# An antibody Fv against a HesB/YadR/YfhF family protein

A phenylalanine on a beta strand, with a leucine two positions away on either side, marks the antibody site on this HesB/YadR/YfhF family protein from Bacillaceae. Several glutamates border this hydrophobic patch.

Target sequence: MTISIDQNAYKWFEKEFEIPKPFFIRLYPQYAGFGDKNKGYSLAFSLETPTIAAQQQEIDGITFYVESNDTWFFDETDVEIKYSDAVQEIIAAYKEHH

Starting Fv: VH: EVQLVQSGAEVKKPGESLKISCRGSGYSYSFNVVGWVRQMPGKGLEWMGIILRFNSFTRYSPSFQGQVTISADKSINTAYLQWSSLKASDTAMYYCARYVFVMTGSSHLIDYWGQGTLVTVSS VL: DIQMTQSPSSLSASVGDRVTITCRASQSIRKYLNWYQQKPGKTPKLLIYAVSKLESGVPSRFSGSGSGTDFTLTISSLQPEDFATYYCQQHKGVLRLSFGQGTKVEIK

Predicted complex (target, then binder):
């Protein structure tokens, strides 16, 4: 699996956080406990330093990464982190890879 | 299980210093963004500020900038709130809080609260 | 700074009543709004995030709506355990928060 961060998502993180670089964004699966037991896990992020990263991408002092213990969530997929103008949110897009 | 355990209640006199603590325990993987919230007797919740534990970066509410110090100890999973010189008006309940980000709605929320530390400052 | 003003500051209601609490932001916060409940002597508890999404374990009698500057928390049929103080909280701007002043729901 690979991680890609589109330019608008990067700008969103940089602008919204306004914290000193360098910093790290951990992407991780979080069990969706919100009233709907059929959703399973969703993607979340936090400001953490890596322990054993399986995948990472650095853009201008911000490192986006997934820990080795979390790779099960992606099931042989590639992940693109995007900013959606339509819903005005950061979203994750998944693609099967070969 | 995630728990935020705060230090015990304090009774102090004006002019004294104080440092209270908040320790994350259990599986607090994302206990890297810790906030503090004040609640004065009979009043509402007031956000004081946050700390990123990994680099000690702090962000304060304008009302609290220069009034308190937020700090952390990476080695023992603990955040602190500190006064150099307490005033009677600092009498309040102080909560620590775990601040998290979820993709749904690009939401930033407090999902776990400490039990609170009551600070009483009186002559 | 974004100021959050709740209305009313307190209300009295009976079990079974429909309760509506409003929250106004001094500028648009789009959908960056959460609601918390605090019972006397207890720590606050997240009820709703992203305006309308219920936190796990929150009864379906709670609902949230609104966007921009005007937001509403509704309790469709008030229960004895719902007597508490409710707070809205904005998070426009990551790592920056503010709370409304609270709305106390009391027994009539």
């Amino acid at each position: 699996m690979t991680i890609s961060i589109d330019q608008n998502a990067y700008k969103w993180f940089e602008k919204e956080f306004e914290i000193p670089k360098p910093f790290f964004i951990r992407l991780y699966p979080q069990y969706a406990g919100f009233g709907d037991k059929n959703k399973g896990y969703s993607l979340a992020f936090s400001l953490e330093t890596p322990t054993i990263a399986a995948q990472q991408q650095e853009i201008d002092g911000i490192t986006f990464y997934v820990e080795s213990n979390d790779t099960w969530f992606f099931d042989e997929t590639d992940v693109e982190i995007k900013y959606s103008d339509a819903v005005q949110e950061i979203i994750a897009a998944y693609k099967e890879h070969h | 299980e995630v728990q935020l355990v705060q230090s015990g209640a304090e009774v102090k006199k004006p002019g004294e210093s104080l440092k209270i603590s908040c320790r994350g325990s259990g599986y607090s993987y994302s206990f890297n963004v810790v906030g503090w919230v004040r609640q004065m007797p009979g009043k509402g919740l007031e956000w004081m500020g946050i700390i990123l534990r990994f680099n000690s970066f702090t962000r304060y509410s304008p009302s609290f900038q220069g009034q308190v110090t937020i700090s952390a100890d990476k080695s023992i999973n603990t955040a602190y709130l500190q006064w150099s010189s307490l005033k009677a008006s600092d009498t309040a309940m102080y909560y620590c809080a775990r601040y998290v980000f979820v993709m749904t709605g690009s939401s930033h929320l407090i999902d776990y609260w400490g039990q609170g530390t009551l600070v009483t400052v009186s002559s | 700074d974004i100021q959050m003003t709740q209305s009313p500051s307190s209300l009295s209601a009976s079990v079974g009543d429909r309760v509506t609490i409003t929250c106004r932001a001094s500028q648009s916060i789009r959908k960056y709004l959460n609601w918390y409940q605090q019972k006397p002597g207890k720590t606050p508890k997240l009820l709703i995030y992203a305006v309308s999404k219920l936190e796990s374990g929150v009864p379906s009698r709670f609902s949230g709506s609104g966007s921009g500057t005007d937001f509403t928390l509704t309790i469709s049929s008030l229960q004895p355990e719902d007597f508490a103080t409710y707070y809205c909280q904005q998070h426009k701007g990551v790592l920056r928060l503010s709370f409304g002043q609270g709305t106390k729901v009391e027994i009539k």

Every effect on binding described here comes from a computed score of the interface, and neither outcomes nor structures are measured. Binder residues carry H: or L: for the heavy or light chain, target residues have no prefix, and numbering is sequential along each chain. Each mutant is compared with the template, the best design up to that point.

At the start, CDR-H3 places H:Phe101 and H:Met103 against that phenylalanine, Phe45. CDR-H2 covers Ile19 and Leu47, while the light chain reaches Glu16, Phe34 and Glu89.

## CDR-H2 and the light-chain rim

Changing L:leucine 54 to serine and L:serine 56 to asparagine leaves predicted binding about the same. L:Leu54 only grazes Phe34 and Gly35, so serine has little to lose, and the contact at L:56 shifts from Gly33 to Ala32. The starting design remains the template.

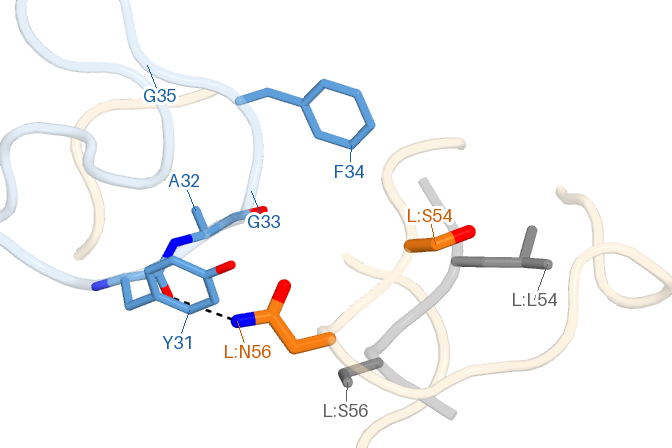
L:leucine 54 to serine and L:serine 56 to asparagine beside Ala32, Gly33 and Phe34, with old side chains gray, new ones orange and target residues blue. These views use one predicted model apiece and draw its polar contacts as dashes; a bond that most other predictions lack is treated as absent in the text.

The mutant with H:phenylalanine 54 to lysine and H:glycine 105 to alanine is predicted to destabilize the complex and is dropped. Lysine trades packing against Phe23, Leu47 and Thr49 for a salt bridge with Glu48, while H:105 loses its backbone hydrogen bond to Glu89. Either loss could outweigh the hydrogen bonds gained elsewhere.

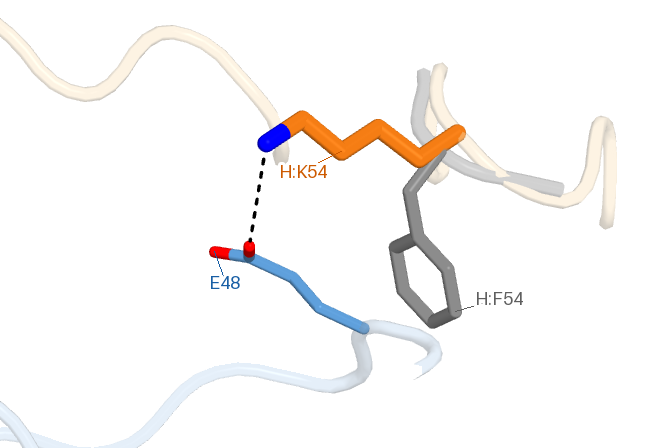
H:phenylalanine 54 to lysine beside Glu48, with the old binder laid onto the new pose.

Substituting H:asparagine 55 to aspartate and H:histidine 108 to lysine is computed to be unfavorable, so the template stands. Neither position makes much contact before or after, and the cause is unclear. Neighboring residues do lose packing on Ile19, Phe23 and Leu47, suggesting an indirect effect.

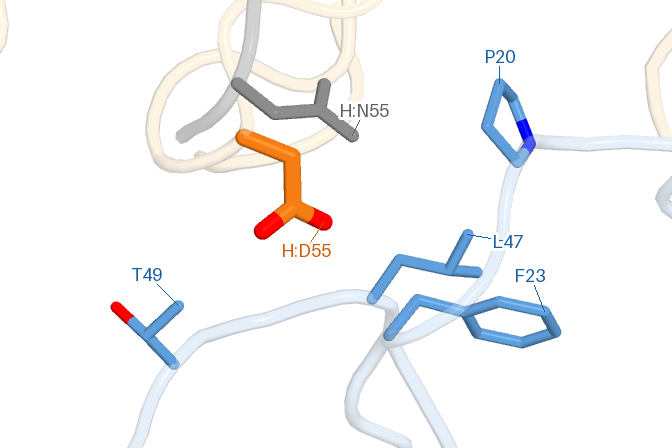
H:asparagine 55 to aspartate near Pro20 and Thr49.

With H:phenylalanine 57 to valine and L:arginine 30 to threonine, the score hardly moves and neither is kept. The shorter side chains largely withdraw from Ile19 and Pro20, and from Gln88, respectively. H:Phe54 picks up Ile19, which may compensate.

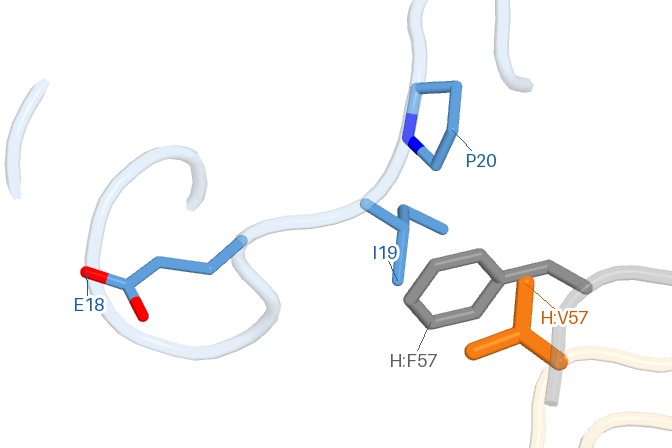
H:phenylalanine 57 to valine beside Glu18, Ile19 and Pro20.

Pairing H:serine 30 to tyrosine with L:serine 56 to histidine is computed to be neutral, and the template is unchanged. Neither ring finds a surface to settle on: tyrosine skims Glu48, and histidine exchanges the Gly33 contact for a light touch on Tyr31 and Ala32.

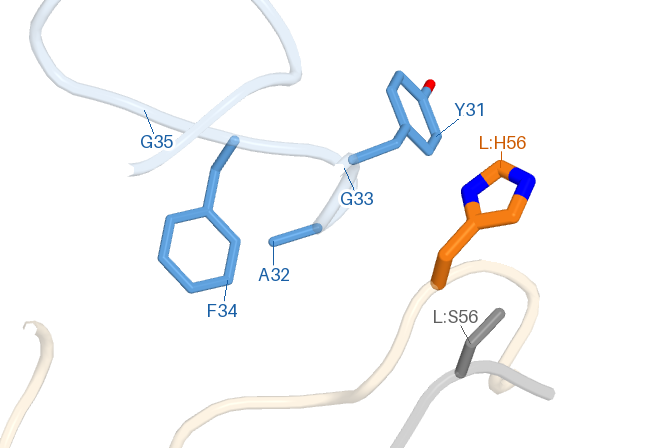
L:serine 56 to histidine near Tyr31, Ala32 and Gly33.

Changing H:phenylalanine 54 to leucine and L:lysine 53 to asparagine is predicted to weaken binding, and both are discarded. Leucine is hydrophobic but does not reproduce the ring's packing on Phe23, Leu47 and Thr49. Since L:53 has no stable target contact in either form, H:54 is the likelier cause.

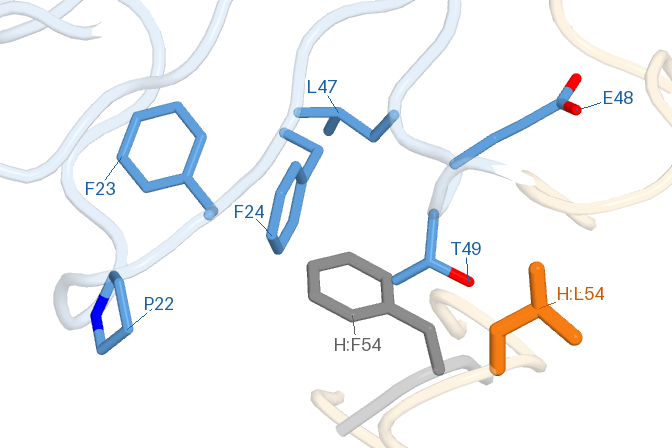
H:phenylalanine 54 to leucine among Phe23, Leu47, Glu48 and Thr49.

## The Phe45 strand and the Phe34 loop

The mutant carrying H:phenylalanine 101 to isoleucine and H:valine 102 to threonine is inferior by the score and is set aside. Isoleucine keeps Phe45 and adds Phe17, while H:102 stays marginal. Further along CDR-H3, hydrogen bonds to Glu89 and the Ile90 backbone disappear, so the loop may sit less well as a whole.

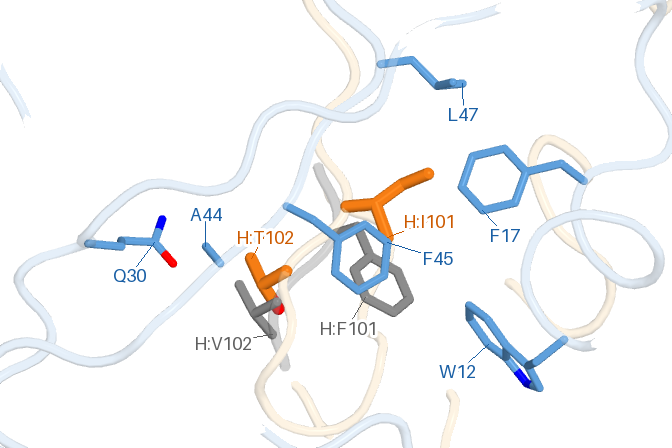
H:phenylalanine 101 to isoleucine and H:valine 102 to threonine near Phe17, Ala44 and Phe45.

Substituting H:asparagine 32 to lysine and H:arginine 59 to methionine makes no clear difference to predicted binding, and the template stays. Lysine turns a packing contact with Glu48 into a salt bridge. Methionine rests on Glu18 but cannot donate arginine's hydrogen bonds to the Phe17 and Glu18 backbone. Gain and loss may cancel.

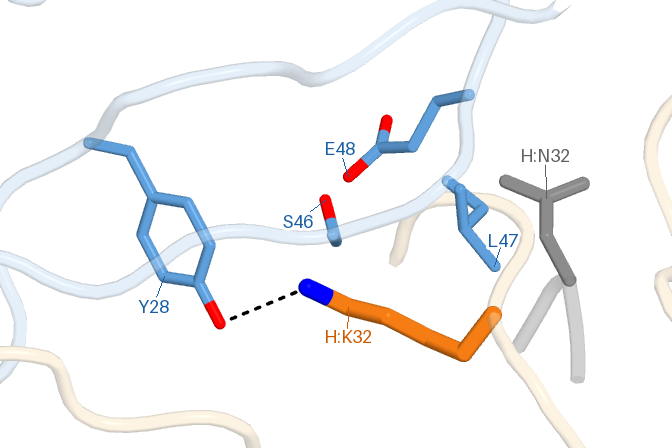
H:asparagine 32 to lysine beside Ser46, Leu47 and Glu48.

Combining L:tyrosine 49 to phenylalanine with L:leucine 54 to tyrosine scores level with the template and is not adopted. Framework position L:49 lets go of Phe34, which the new L:Tyr54 only brushes. The salt bridge from L:Lys31 to Glu89 also goes, so neither contact appears essential here.

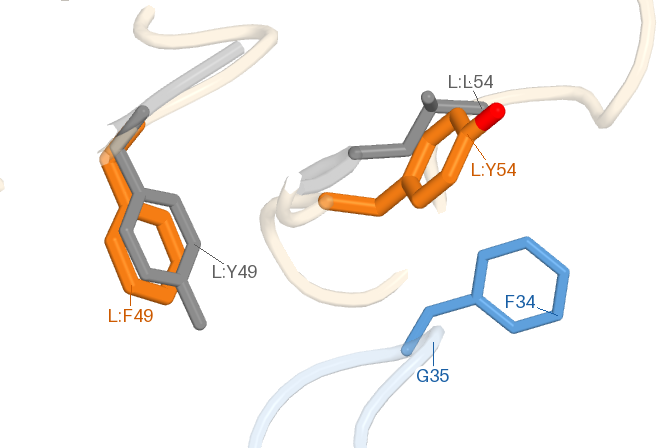
L:tyrosine 49 to phenylalanine and L:leucine 54 to tyrosine beside Phe34 and Gly35.

Together, H:asparagine 32 to arginine and H:arginine 59 to phenylalanine are predicted to destabilize the complex and are not retained. H:Arg32 forms a salt bridge with Glu48 and adds packing on Tyr28 and Ser46, but approaches the positive charge of Arg26. H:Phe59 gives up the backbone hydrogen bonds for contact with Ile19. The lysine and methionine mutant tolerates losing those bonds, making repulsion plausible, though the phenylalanine may contribute.

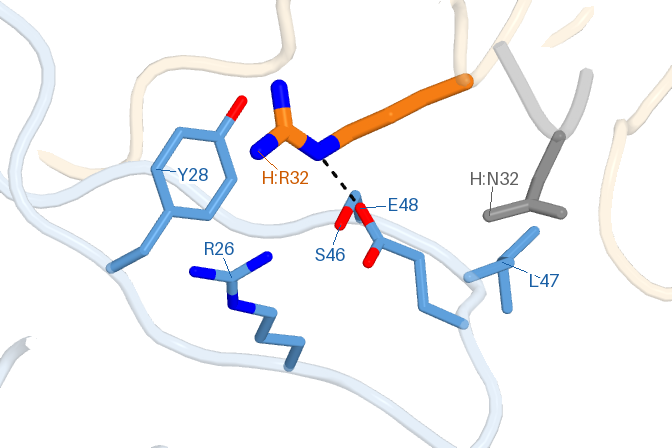
H:asparagine 32 to arginine among Arg26, Tyr28, Ser46 and Glu48.

Changing H:asparagine 32 to isoleucine and L:glutamate 55 to valine is neutral by the score, leaving the template in place. Isoleucine extends contact from Glu48 to Ser46 and Leu47, and valine closes on Phe34. H:Val33 loses Leu47, perhaps offsetting the added packing.

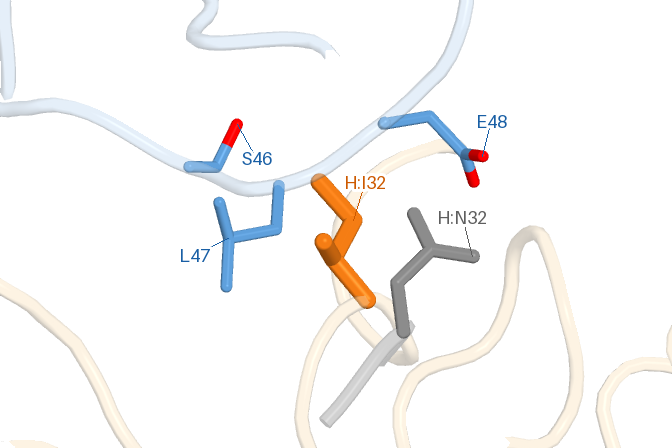
H:asparagine 32 to isoleucine along Ser46, Leu47 and Glu48.

## CDR-H3 and its surroundings

The mutant with H:methionine 103 to isoleucine and L:valine 94 to serine is predicted to strengthen binding and becomes the template. Isoleucine keeps Leu43, Phe45 and Ile90 and exchanges Ile81 for Ile91. It also forms a backbone hydrogen bond with Leu43, although several methionine-bearing mutants show that bond too. L:Ser94 gives up Phe17 packing but adds a hydrogen bond to the Glu16 backbone, and H:His108 engages Glu16. A beta-branched residue suits strand pairing and a hydroxyl suits an exposed backbone, so either substitution could be responsible.

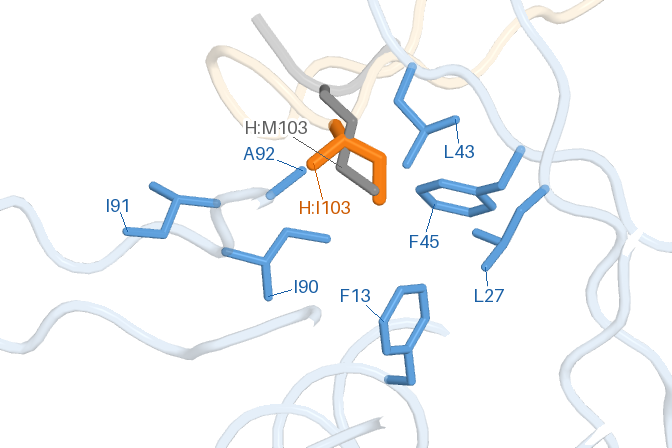
H:methionine 103 to isoleucine among Leu43, Phe45, Ile90 and Ile91.

Substituting H:phenylalanine 101 to isoleucine while returning H:isoleucine 103 to methionine is computed to be unfavorable, and neither is carried forward. In this template H:Phe101 spans Phe17, Phe45 and Leu47, and isoleucine falls short of Leu47. Both backbone bonds to the strand survive and methionine regains Ile81, but CDR-H3 loses packing on Phe34 and Glu89. Both mutants with H:Ile101 fare worse, which suggests a preference for the ring without isolating it.

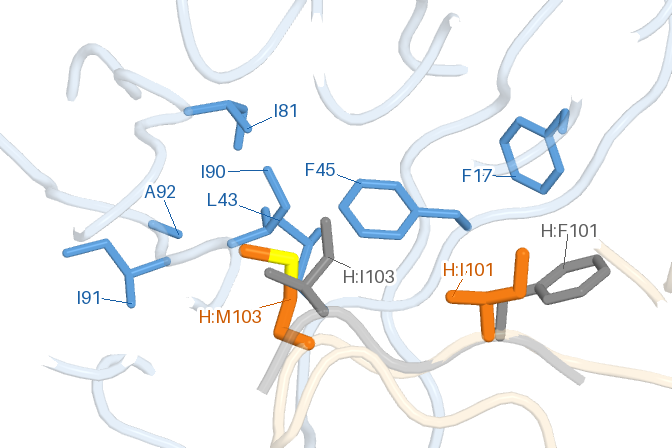
H:phenylalanine 101 to isoleucine and H:isoleucine 103 to methionine near Phe17, Leu43, Phe45 and Ile81.

With H:phenylalanine 54 to isoleucine and L:tyrosine 49 to isoleucine, predicted stability is about unchanged and the template holds. H:Ile54 loses Phe23 and only skirts Leu47 and Thr49. L:Ile49 still lies against Phe34 but lacks tyrosine's hydrogen bond to its backbone. New CDR-H3 contacts with Ser42, Ala44 and Phe34 may compensate, and a ring at H:54 is evidently not always required.

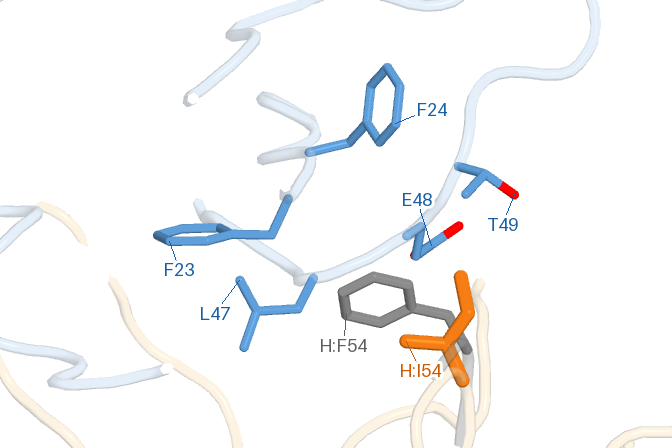
H:phenylalanine 54 to isoleucine near Phe23, Leu47 and Thr49.

Changing H:threonine 104 to glutamate and L:glycine 93 to serine is predicted to stabilize the complex, and both enter the template. Where threonine hardly reaches Leu43, the longer glutamate accepts a hydrogen bond from Tyr94. L:93 remains at the fringe of Glu16. The Tyr94 bond is a plausible contributor, but the interface also shifts: H:Arg98 bonds to Gln30 and H:Ser30 meets Tyr28, while H:Val33 leaves Leu47.

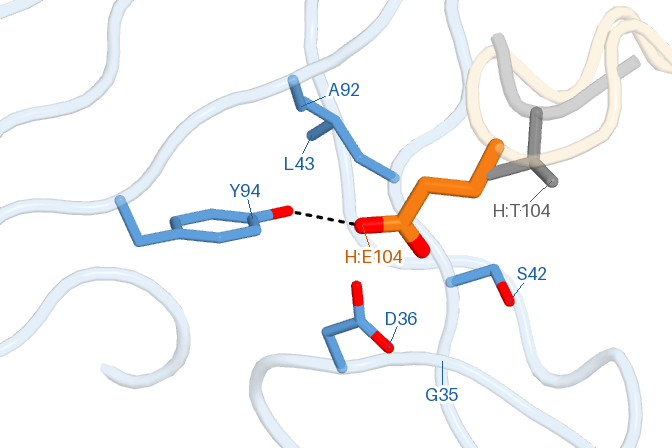
H:threonine 104 to glutamate near Ser42, Leu43 and Tyr94.

The mutant with H:asparagine 32 to proline and H:phenylalanine 54 to tyrosine roughly ties with the template and does not replace it. Proline preserves the Glu48 contact. Tyrosine holds Leu47 and Glu48 while trading Ile19 and Phe23 for Phe24 and Thr49, apparently an even exchange.

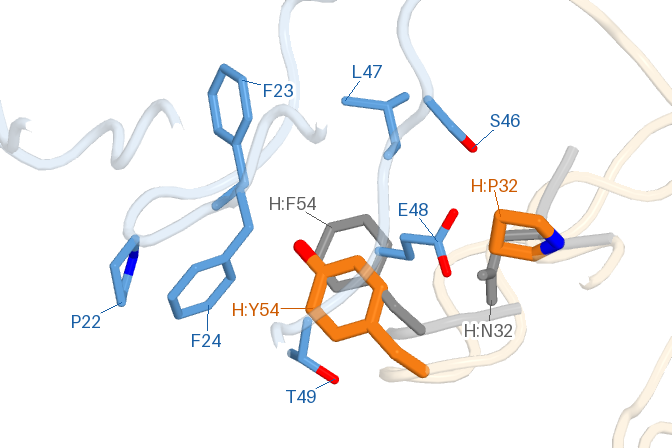
H:asparagine 32 to proline and H:phenylalanine 54 to tyrosine beside Phe24, Leu47, Glu48 and Thr49.

Substituting H:arginine 98 to tyrosine and L:tyrosine 49 to phenylalanine is predicted to weaken binding, so the template is retained. H:Tyr98 loses the hydrogen bond to Gln30 and merely grazes Tyr28, while L:Phe49 again leaves Phe34. Because L:Phe49 is tolerated in an earlier mutant, suspicion falls on removing the arginine, although the templates differ.

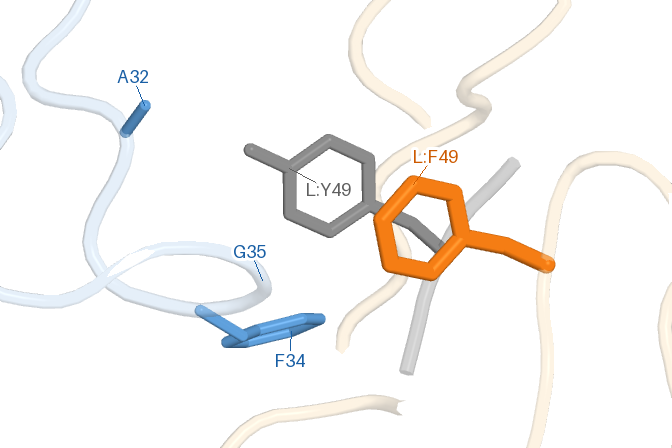
L:tyrosine 49 to phenylalanine near Ala32, Phe34 and Gly35.

## The whole interface

The best design carries H:Ile103, H:Glu104, L:Ser93 and L:Ser94. It is far superior to the start by the score, and its interface is predicted with moderate confidence.

Final Fv: VH: EVQLVQSGAEVKKPGESLKISCRGSGYSYSFNVVGWVRQMPGKGLEWMGIILRFNSFTRYSPSFQGQVTISADKSINTAYLQWSSLKASDTAMYYCARYVFVIEGSSHLIDYWGQGTLVTVSS VL: DIQMTQSPSSLSASVGDRVTITCRASQSIRKYLNWYQQKPGKTPKLLIYAVSKLESGVPSRFSGSGSGTDFTLTISSLQPEDFATYYCQQHKSSLRLSFGQGTKVEIK

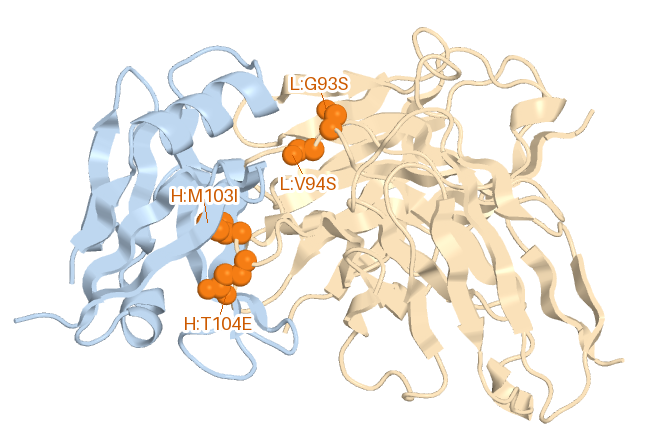
The final complex, with the target pale blue, the binder pale orange and side chains that differ from the start as orange spheres.

The predictions favor a CDR-H3 that pairs its backbone with Leu43 and Phe45 and covers the hydrophobic patch, using an aromatic ring at H:101 and a branched aliphatic residue at H:103. Around it they favor hydrogen-bonding side chains: glutamate at H:104 for Tyr94, arginine at H:98 for Gln30 and serine at L:94 for Glu16. All substitutions come in pairs, so these individual preferences are inferences.

At H:54, phenylalanine or tyrosine best preserves packing around Leu47; isoleucine is tolerated, whereas the leucine and lysine mutants score worse. H:32 accepts lysine, isoleucine or proline, and L:54 to L:56 vary with little computed effect. The predictions argue against isoleucine at H:101, tyrosine at H:98, an arginine at H:32 that approaches Arg26, and the combination of H:Asp55 with H:Lys108.